# Reshaping a minibinder against proline–tRNA ligase

The target was proline–tRNA ligase, the enzyme that attaches proline to its transfer RNA, though the sequence used may represent only one domain. The site combined strands, loops and short stretches of helix, with hydrophobic side chains lying among several lysines.

Target sequence: MSITKVKEYFKSFGIEGKVIELEQSSATVELAAAAIGCEPERIAKTLSFLVDGKGILIVVAGDAKIDNRKYREEFHEKAKMIPADGVEAIIGHAPGGVCPFGINEEVDVYLDISIKLFSTVYPAAGSGNSAIELNITELEKYSNSKKWVDVCKGWLANE

The starting minibinder, 69 residues long: QKPLTPEEEARMQRAIRLLSQIQEEHEELFDEYDEAFDEYQDIMAGGAPPPIMLAQMEDLVERFKKKRQ

This is the structural model for those sequences.
């Protein structure tokens, strides 16, 4: 269902054929990376939060975690994740398929600088067994991102 | 992927309510227990089948309860 929605979104850009469908659900970054054949860091995670009661997405590197202090400095409130039973209604995708493509209109998308380390990354494409390979310029364009942010820890070597 | 049974759905809703309540009433626990917040992020991002996600969420709830003591 969500992968169909994402493919329809990508059809308007002529790239629906770039969606990678895996035979097995990828429950972790490591499993997704193994299935694709890439470094785990290049699996882009899309995290969902509430800011002033509004849903947002933050796209981050596979080894990145939200840094609560940096998050508070950027958004002026503590990180509050959207509960699992609210994700589909607010974002437009079920948990496991959350991605910045084909989402509800009110949702703002942010890209974290942790993903700038890579020439291409692999965000999910609407299901737990789908992904799409995008370079940074493509990701900015197709996610309709609002801005770049620096809200993560754990993604720099020897940090 | 199998849908949850009605009993498993009730357990999922309970886990969601408890995690939401902890976020609302005890946000200092998220600040003090960064590993649990990191795990919550990964659970929500990982796309696990619903029964596995339920087990992960229930384990996280129990660890927050333990931390509160």
């Amino acid at each position: 269902m969500s992968i169909t929605k994402v493919k329809e979104y990508f059809k308007s850009f002529g790239i629906e054929g770039k969606v990678i469908e895996l035979e097995q659900s990828s429950a972790t970054v490591e499993l997704a990376a193994a299935a694709i054949g890439c470094e785990p860091e290049r699996i882009a995670k899309t995290l969902s939060f509430l800011v002033d009661g509004k849903g947002i997405l933050i796209v981050v590197a596979g080894d990145a975690k939200i840094d609560n202090r940096k998050y508070r400095e950027e958004f002026h409130e503590k990180a509050k994740m959207i509960p699992a039973d609210g994700v589909e209604a607010i974002i437009g995708h079920a948990p496991g398929g959350v991605c910045p493509f084909g989402i509800n209109e009110e949702v703002d998308v942010y890209l974290d600088i942790s993903i700038k380390l890579f020439s291409t990354v692999y965000p999910a494409a609407g299901s737990g067994n789908s992904a799409i390979e995008l370079n940074i310029t493509e990701l900015e364009k197709y996610s309709n991102s609002k801005k770049w942010v620096d809200v993560c820890k754990g993604w720099l070597a020897n940090e | 992927q199998k849908p949850l049974t009605p009993e498993e759905e009730a357990r999922m809703q309970r886990a969601i309510r408890l995690l939401s309540q902890i976020q609302e009433e005890h946000e200092e626990l998220f600040d003090e227990y960064d590993e649990a917040f990191d795990e919550y992020q990964d659970i929500m991002a990982g796309g696990a089948p619903p029964p596995i996600m339920l087990a992960q969420m229930e384990d996280l709830v129990e660890r927050f309860k333990k931390k509160r003591q």

Every structure and outcome here was predicted, and none was measured. Each round made substitutions in the running best binder, and they were carried forward only where stated.

## The loop around target M81 and its neighbours

Round 1 made Q23N in the binder's first helix. The starting design could not be placed reliably on the target, so Q23 had no contacts to describe. The variant was far superior by the score and became the running best. N23 lay against target K80 and M81 and hydrogen-bonded to the M81 backbone, suggesting that the shorter amide suited this loop.

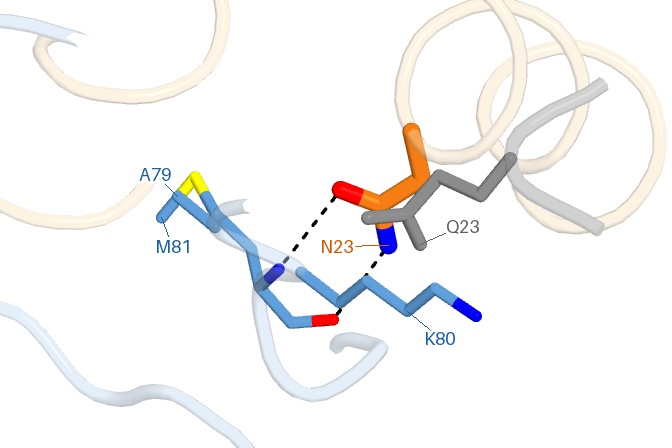
Q23N beside target A79, K80 and M81, with the old side chain gray, the new one orange and target residues blue. Throughout, dashed lines are the polar contacts of just the one model drawn; the text follows the consensus of the predictions, so the two can differ.

Round 2 combined D34P+M44Q+A45V+G46S, in and just after the second helix. D34 had grazed target N68, M44 had touched target M81, A84 and P95, A45 had met target K45, and G46 had skimmed target S26, A27 and G96. The calculation favored the set, and it was kept.

In a shifted pose, Q44 hydrogen-bonded to the backbone of target S48, and both Q44 and V45 rested on target L47. P34 and S46 made only light contact. An amide for the strand's backbone and a larger hydrophobic group beside its leucine plausibly helped, although no substitution was tested alone.

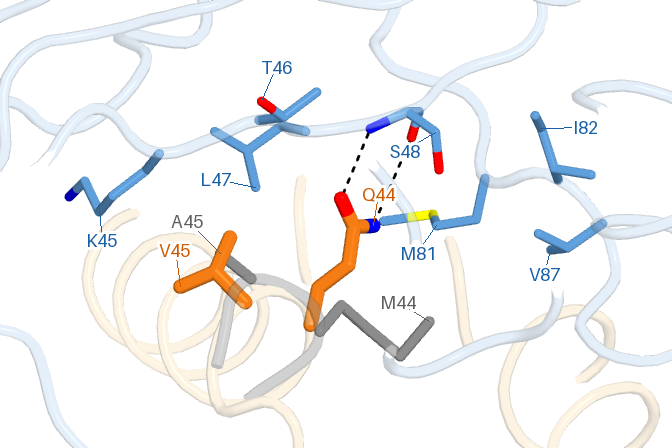
M44Q and A45V with target K45, L47, S48 and M81.

Round 3 tried D38G+Y40F in the second helix. D38 had touched target K65 and formed a salt bridge with target K153, while Y40 lay on target M81. Predicted binding was much worse. F40 still reached M81, but G38 lost the bridge and the binder moved. The missing charge and glycine's tendency to loosen helices were likely factors, though the lost tyrosine hydroxyl may also have mattered.

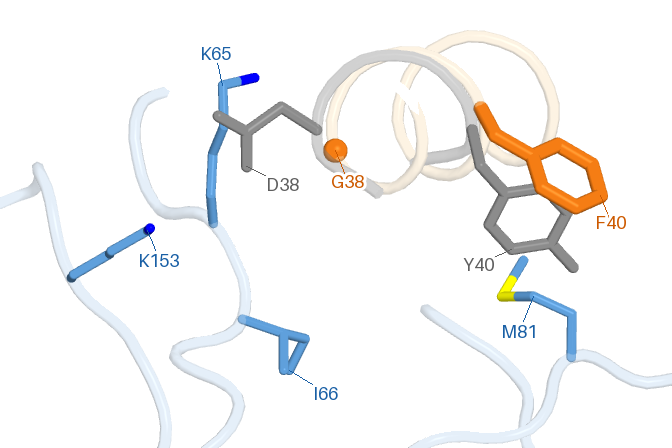
D38G and Y40F with target K65, M81 and K153.

Round 4 introduced K2N+S20A+V45P+S46G. Binder K2 had no lasting partner, S20 hydrogen-bonded to target A84 and D85, V45 leaned on target K45 and L47, and S46 brushed target S26 and A27. The combination was strongly disfavored by the calculation. A20 lost its hold, P45 and G46 moved toward target P95 and G96, and N2 made a backbone hydrogen bond with target E23. Removing the hydroxyl at 20 or placing proline at the helix end could have driven this rearrangement.

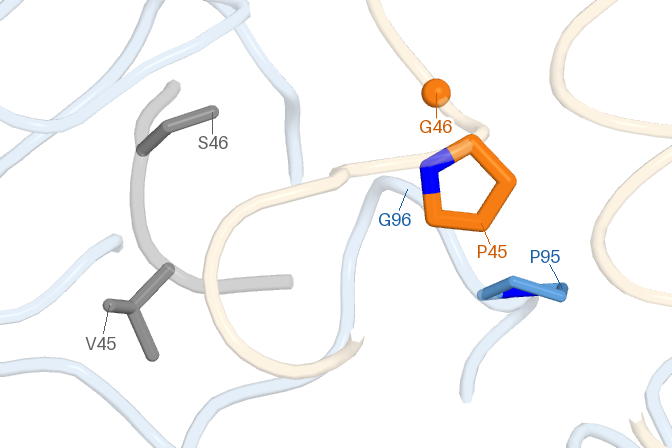
V45P and S46G near target P95 and G96, with the old binder laid onto the new pose.

## The patch by target F49 and the surrounding rim

Round 5 tested F37L alone. From the second helix, F37 had nestled among target F49, I66, N68, A79 and M81. The substitution was expected to reduce affinity sharply, and no dependable pose remained. Leucine is also hydrophobic, so the patch apparently needed the breadth and flat shape of the ring.

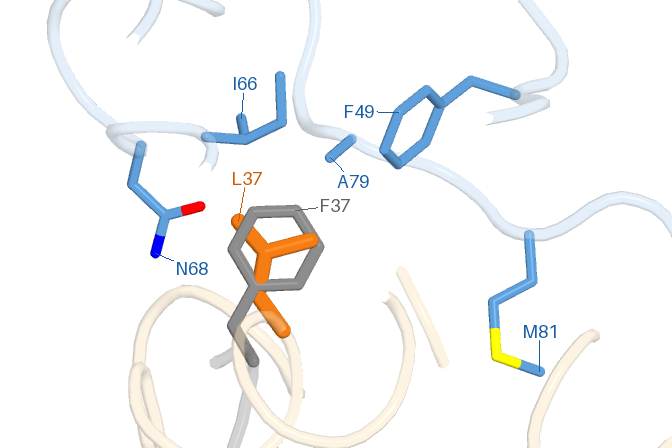
F37L among target F49, I66, N68, A79 and M81.

Round 6 made P34M, replacing a second-helix proline that only grazed target K153. The variant was far inferior by the score and could not be placed with confidence. So light a contact hardly explained the loss; proline's rigid backbone may have helped orient the helix.

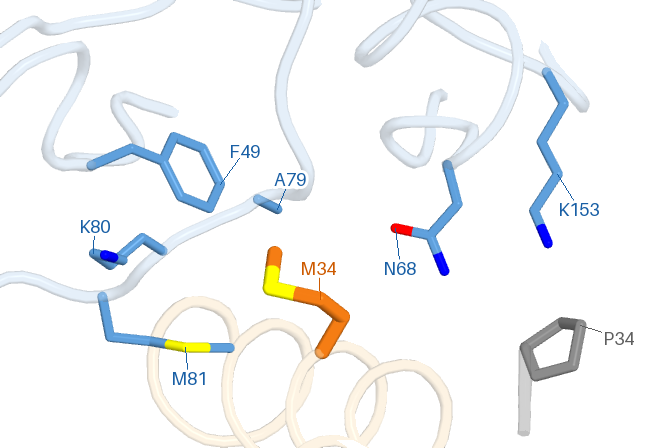
P34M laid onto the earlier design's pose, near target N68, M81 and K153.

Round 7 paired Q13K+E24D, at first-helix positions with no persistent target contact. Predicted binding was essentially unchanged. K13 stayed free and D24 merely brushed target P83, consistent with both lying outside the core of that pose.

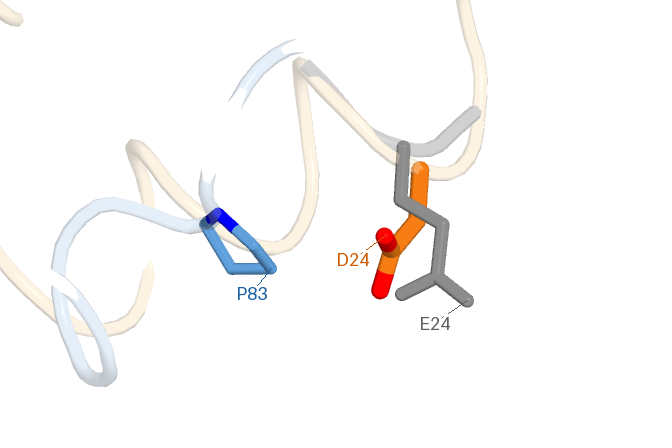
E24D beside target P83.

Round 8 brought I16M+E27R+F37V+V45A. I16 had touched target A84 and D85, E27 target M81, F37 its hydrophobic patch, and V45 target K45 and L47. This design was predicted to bind much worse. M16 kept only D85, V37 kept only F49 and M81, A45 left the strand, and R27 brought positive charge close to target K80. Thinner packing and repulsion were both plausible causes, the former echoing F37L.

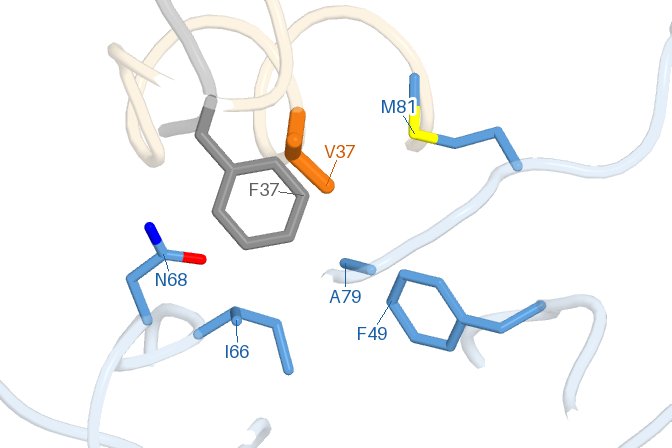
F37V with target F49, I66, N68, A79 and M81.

Round 9 tried P34D+M53L. P34 had light contact with target K153, as did third-helix M53 with target G96. The calculation disfavored the pair heavily. D34 hydrogen-bonded to target N68, but L53 had no steady partner, and the shifted binder lost first-helix packing on target P83, A84 and D85. This again suggested a structural role for proline, although M53L could have contributed.

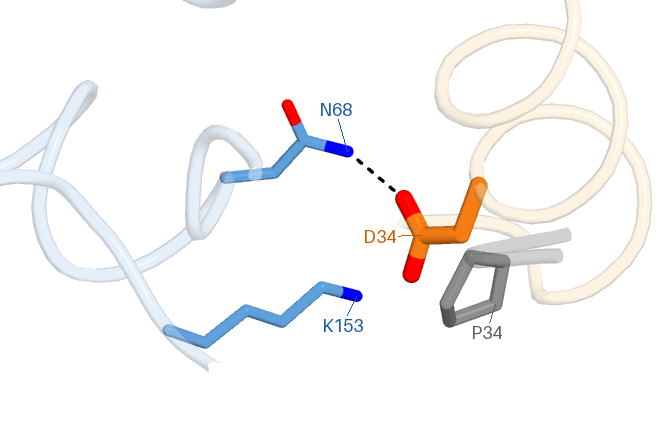
P34D with target N68 and K153.

## Target M81 and the helix at A89

Round 10 made Y40A, trimming a second-helix side chain that rested on target M81. The change was expected to enhance affinity and joined the running best. A40 still touched M81, but the pose shifted. Binder I16 and S20 gave up packing on the target's 83–85 stretch, while binder Q1, K2 and L4 engaged target I103, E105 and N104, respectively. Removing the bulky ring may have let the binder settle with its N-terminus against this loop.

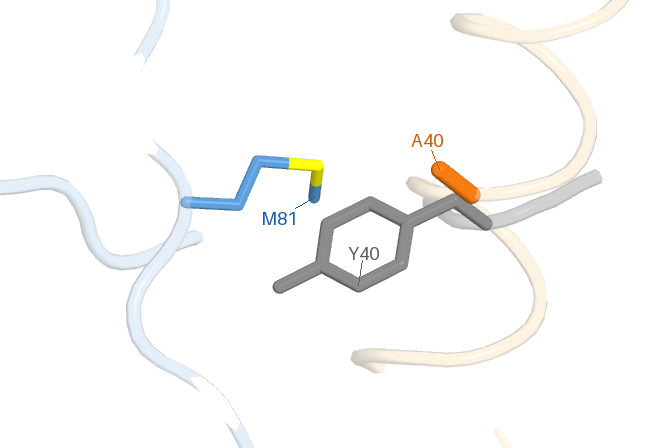
Y40A next to target M81.

Round 11 tested R11V in the first helix, where the arginine lay against target A89. The two designs were about level by the score. V11 scarcely reached A89, so that contact probably contributed little.

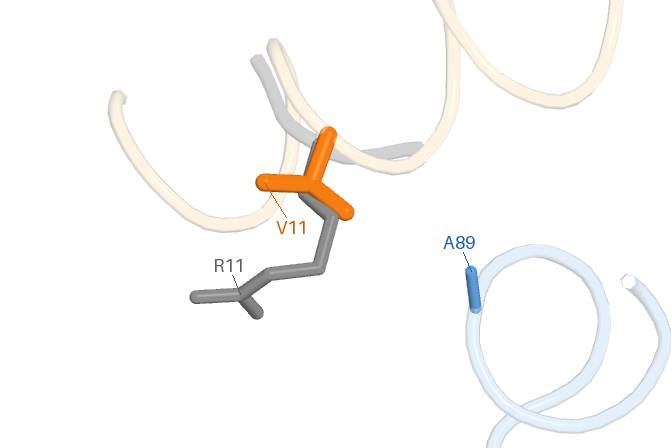
R11V next to target A89.

Round 12 introduced F30S. Late in the first helix, F30 had pressed on target M81 while its backbone hydrogen-bonded to target N68. A large drop in affinity was predicted. S30 only skimmed N68, and the binder shifted and lost its N-terminal contacts. The ring probably braced the wider arrangement in a way that a small polar residue could not.

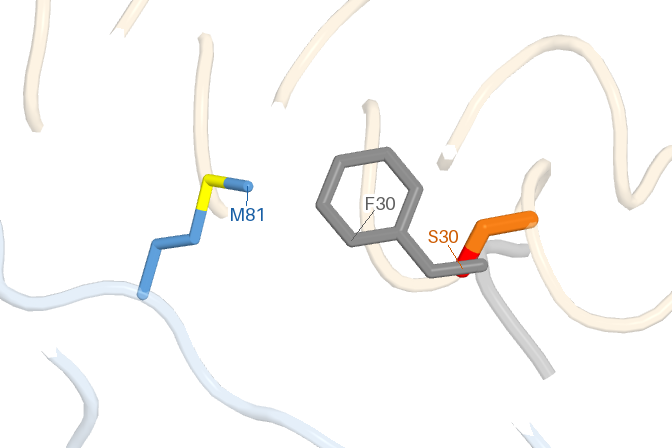
F30S beside target M81.

Round 13 combined R11N+A15V, at residues touching target A89 and I90, respectively. The calculation showed no clear preference. N11 made only glancing contact with A89, while V15 reached both A89 and I90. This edge seemed tolerant, though opposing effects could have cancelled.

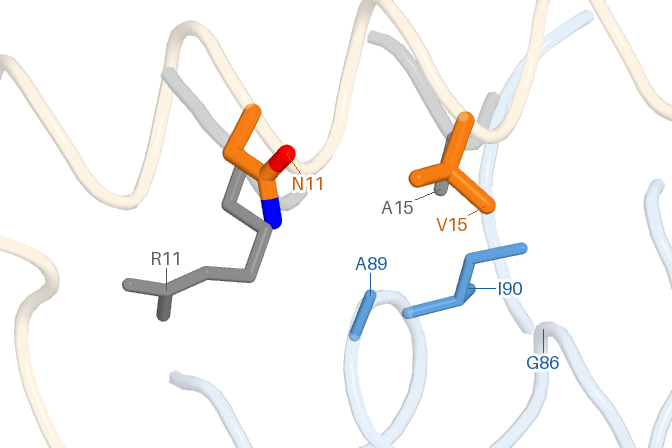
R11N and A15V with target G86, A89 and I90.

## The lysine rim and the binder's outer surface

Round 14 tried E27R+D38P. Both original residues formed salt bridges, E27 with target K80 and D38 with target K153. The result was far inferior by the score, with no reliable placement. Removing both acids, pointing arginine toward a lysine and putting proline within the second helix could each have been responsible.

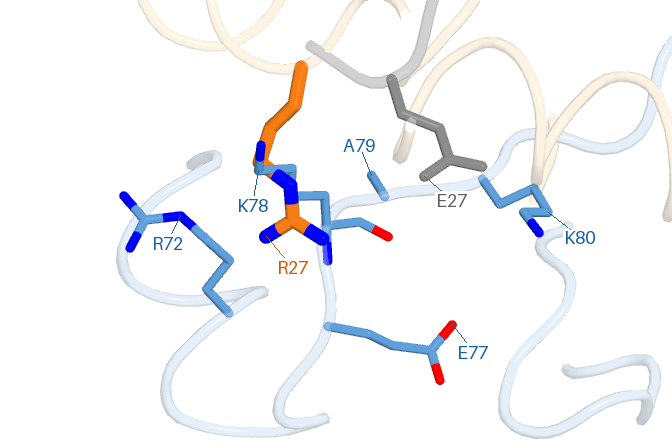
E27R laid onto the earlier design's pose, near target R72, K78 and K80.

Round 15 made L18D+E27S in the first helix. L18 had no regular target partner, and E27 was paired with target K80. The variant was predicted to bind better and became the running best. D18 stayed off the target, S27 fitted against target K78 and K80, and binder E24 took over the K80 salt bridge. That handover may have made a small residue at 27 affordable, but the contribution of L18D was not isolated.

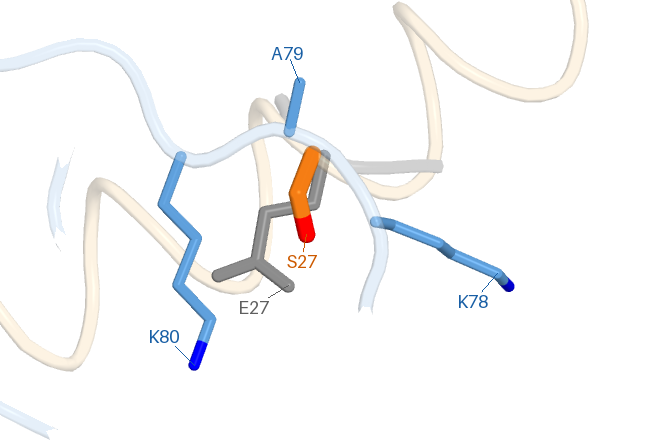
E27S with target K78, A79 and K80.

Round 16 paired A55L+E62A, at third-helix positions that made no sustained contact with the target. Expected affinity stayed about the same. Neither new residue engaged the target, which was the likely reason.

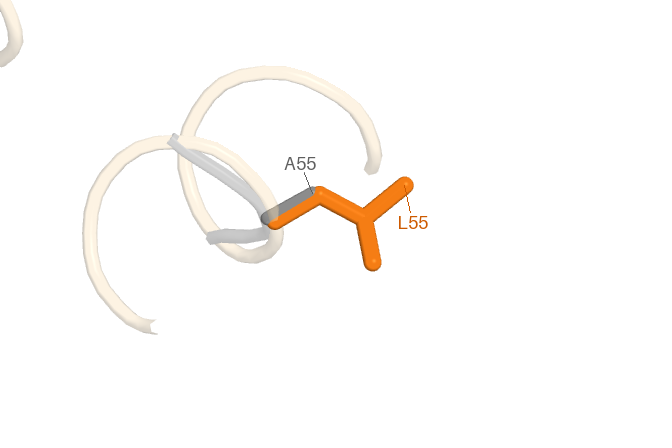
A55L, with no target residue close enough to be drawn.

## What the target wanted from a binder

The overall best design came from round 15. It carried L18D+Q23N+E27S+D34P+Y40A+M44Q+A45V+G46S, had a confidently predicted interface and was far superior to the start by the score.

Its sequence: QKPLTPEEEARMQRAIRDLSQINEEHSELFDEYPEAFDEAQDIQVSGAPPPIMLAQMEDLVERFKKKRQ

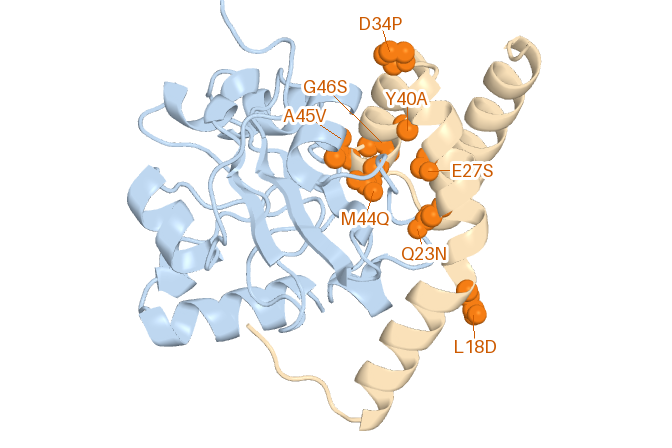
The whole final complex, with the target pale blue, the binder pale orange and side chains that differ from the start as orange spheres.

The predictions favored a hydrophobic centre around target M81, with phenylalanines at binder positions 30 and 37, a small alanine at 40 and proline at 34. Asparagine was preferred to glutamine at 23. Binder Q44 and V45, introduced within a larger set, supplied an amide for target S48 and packing for target L47, while the N-terminus held the loop around target I103.

Around that centre, the favored design matched acids to the target's basic rim: binder E24, E28, D31, D38 and D42 paired with target K80, K78, R72, K153 and K65, respectively. Binder positions 11, 13, 15, 55 and 62 appeared tolerant of the substitutions tried.

The predictions argued most directly against shrinking either central phenylalanine or replacing P34. Less certainly, because they came in combinations, arginine at binder position 27 and glycine or proline at 38 were also choices to avoid.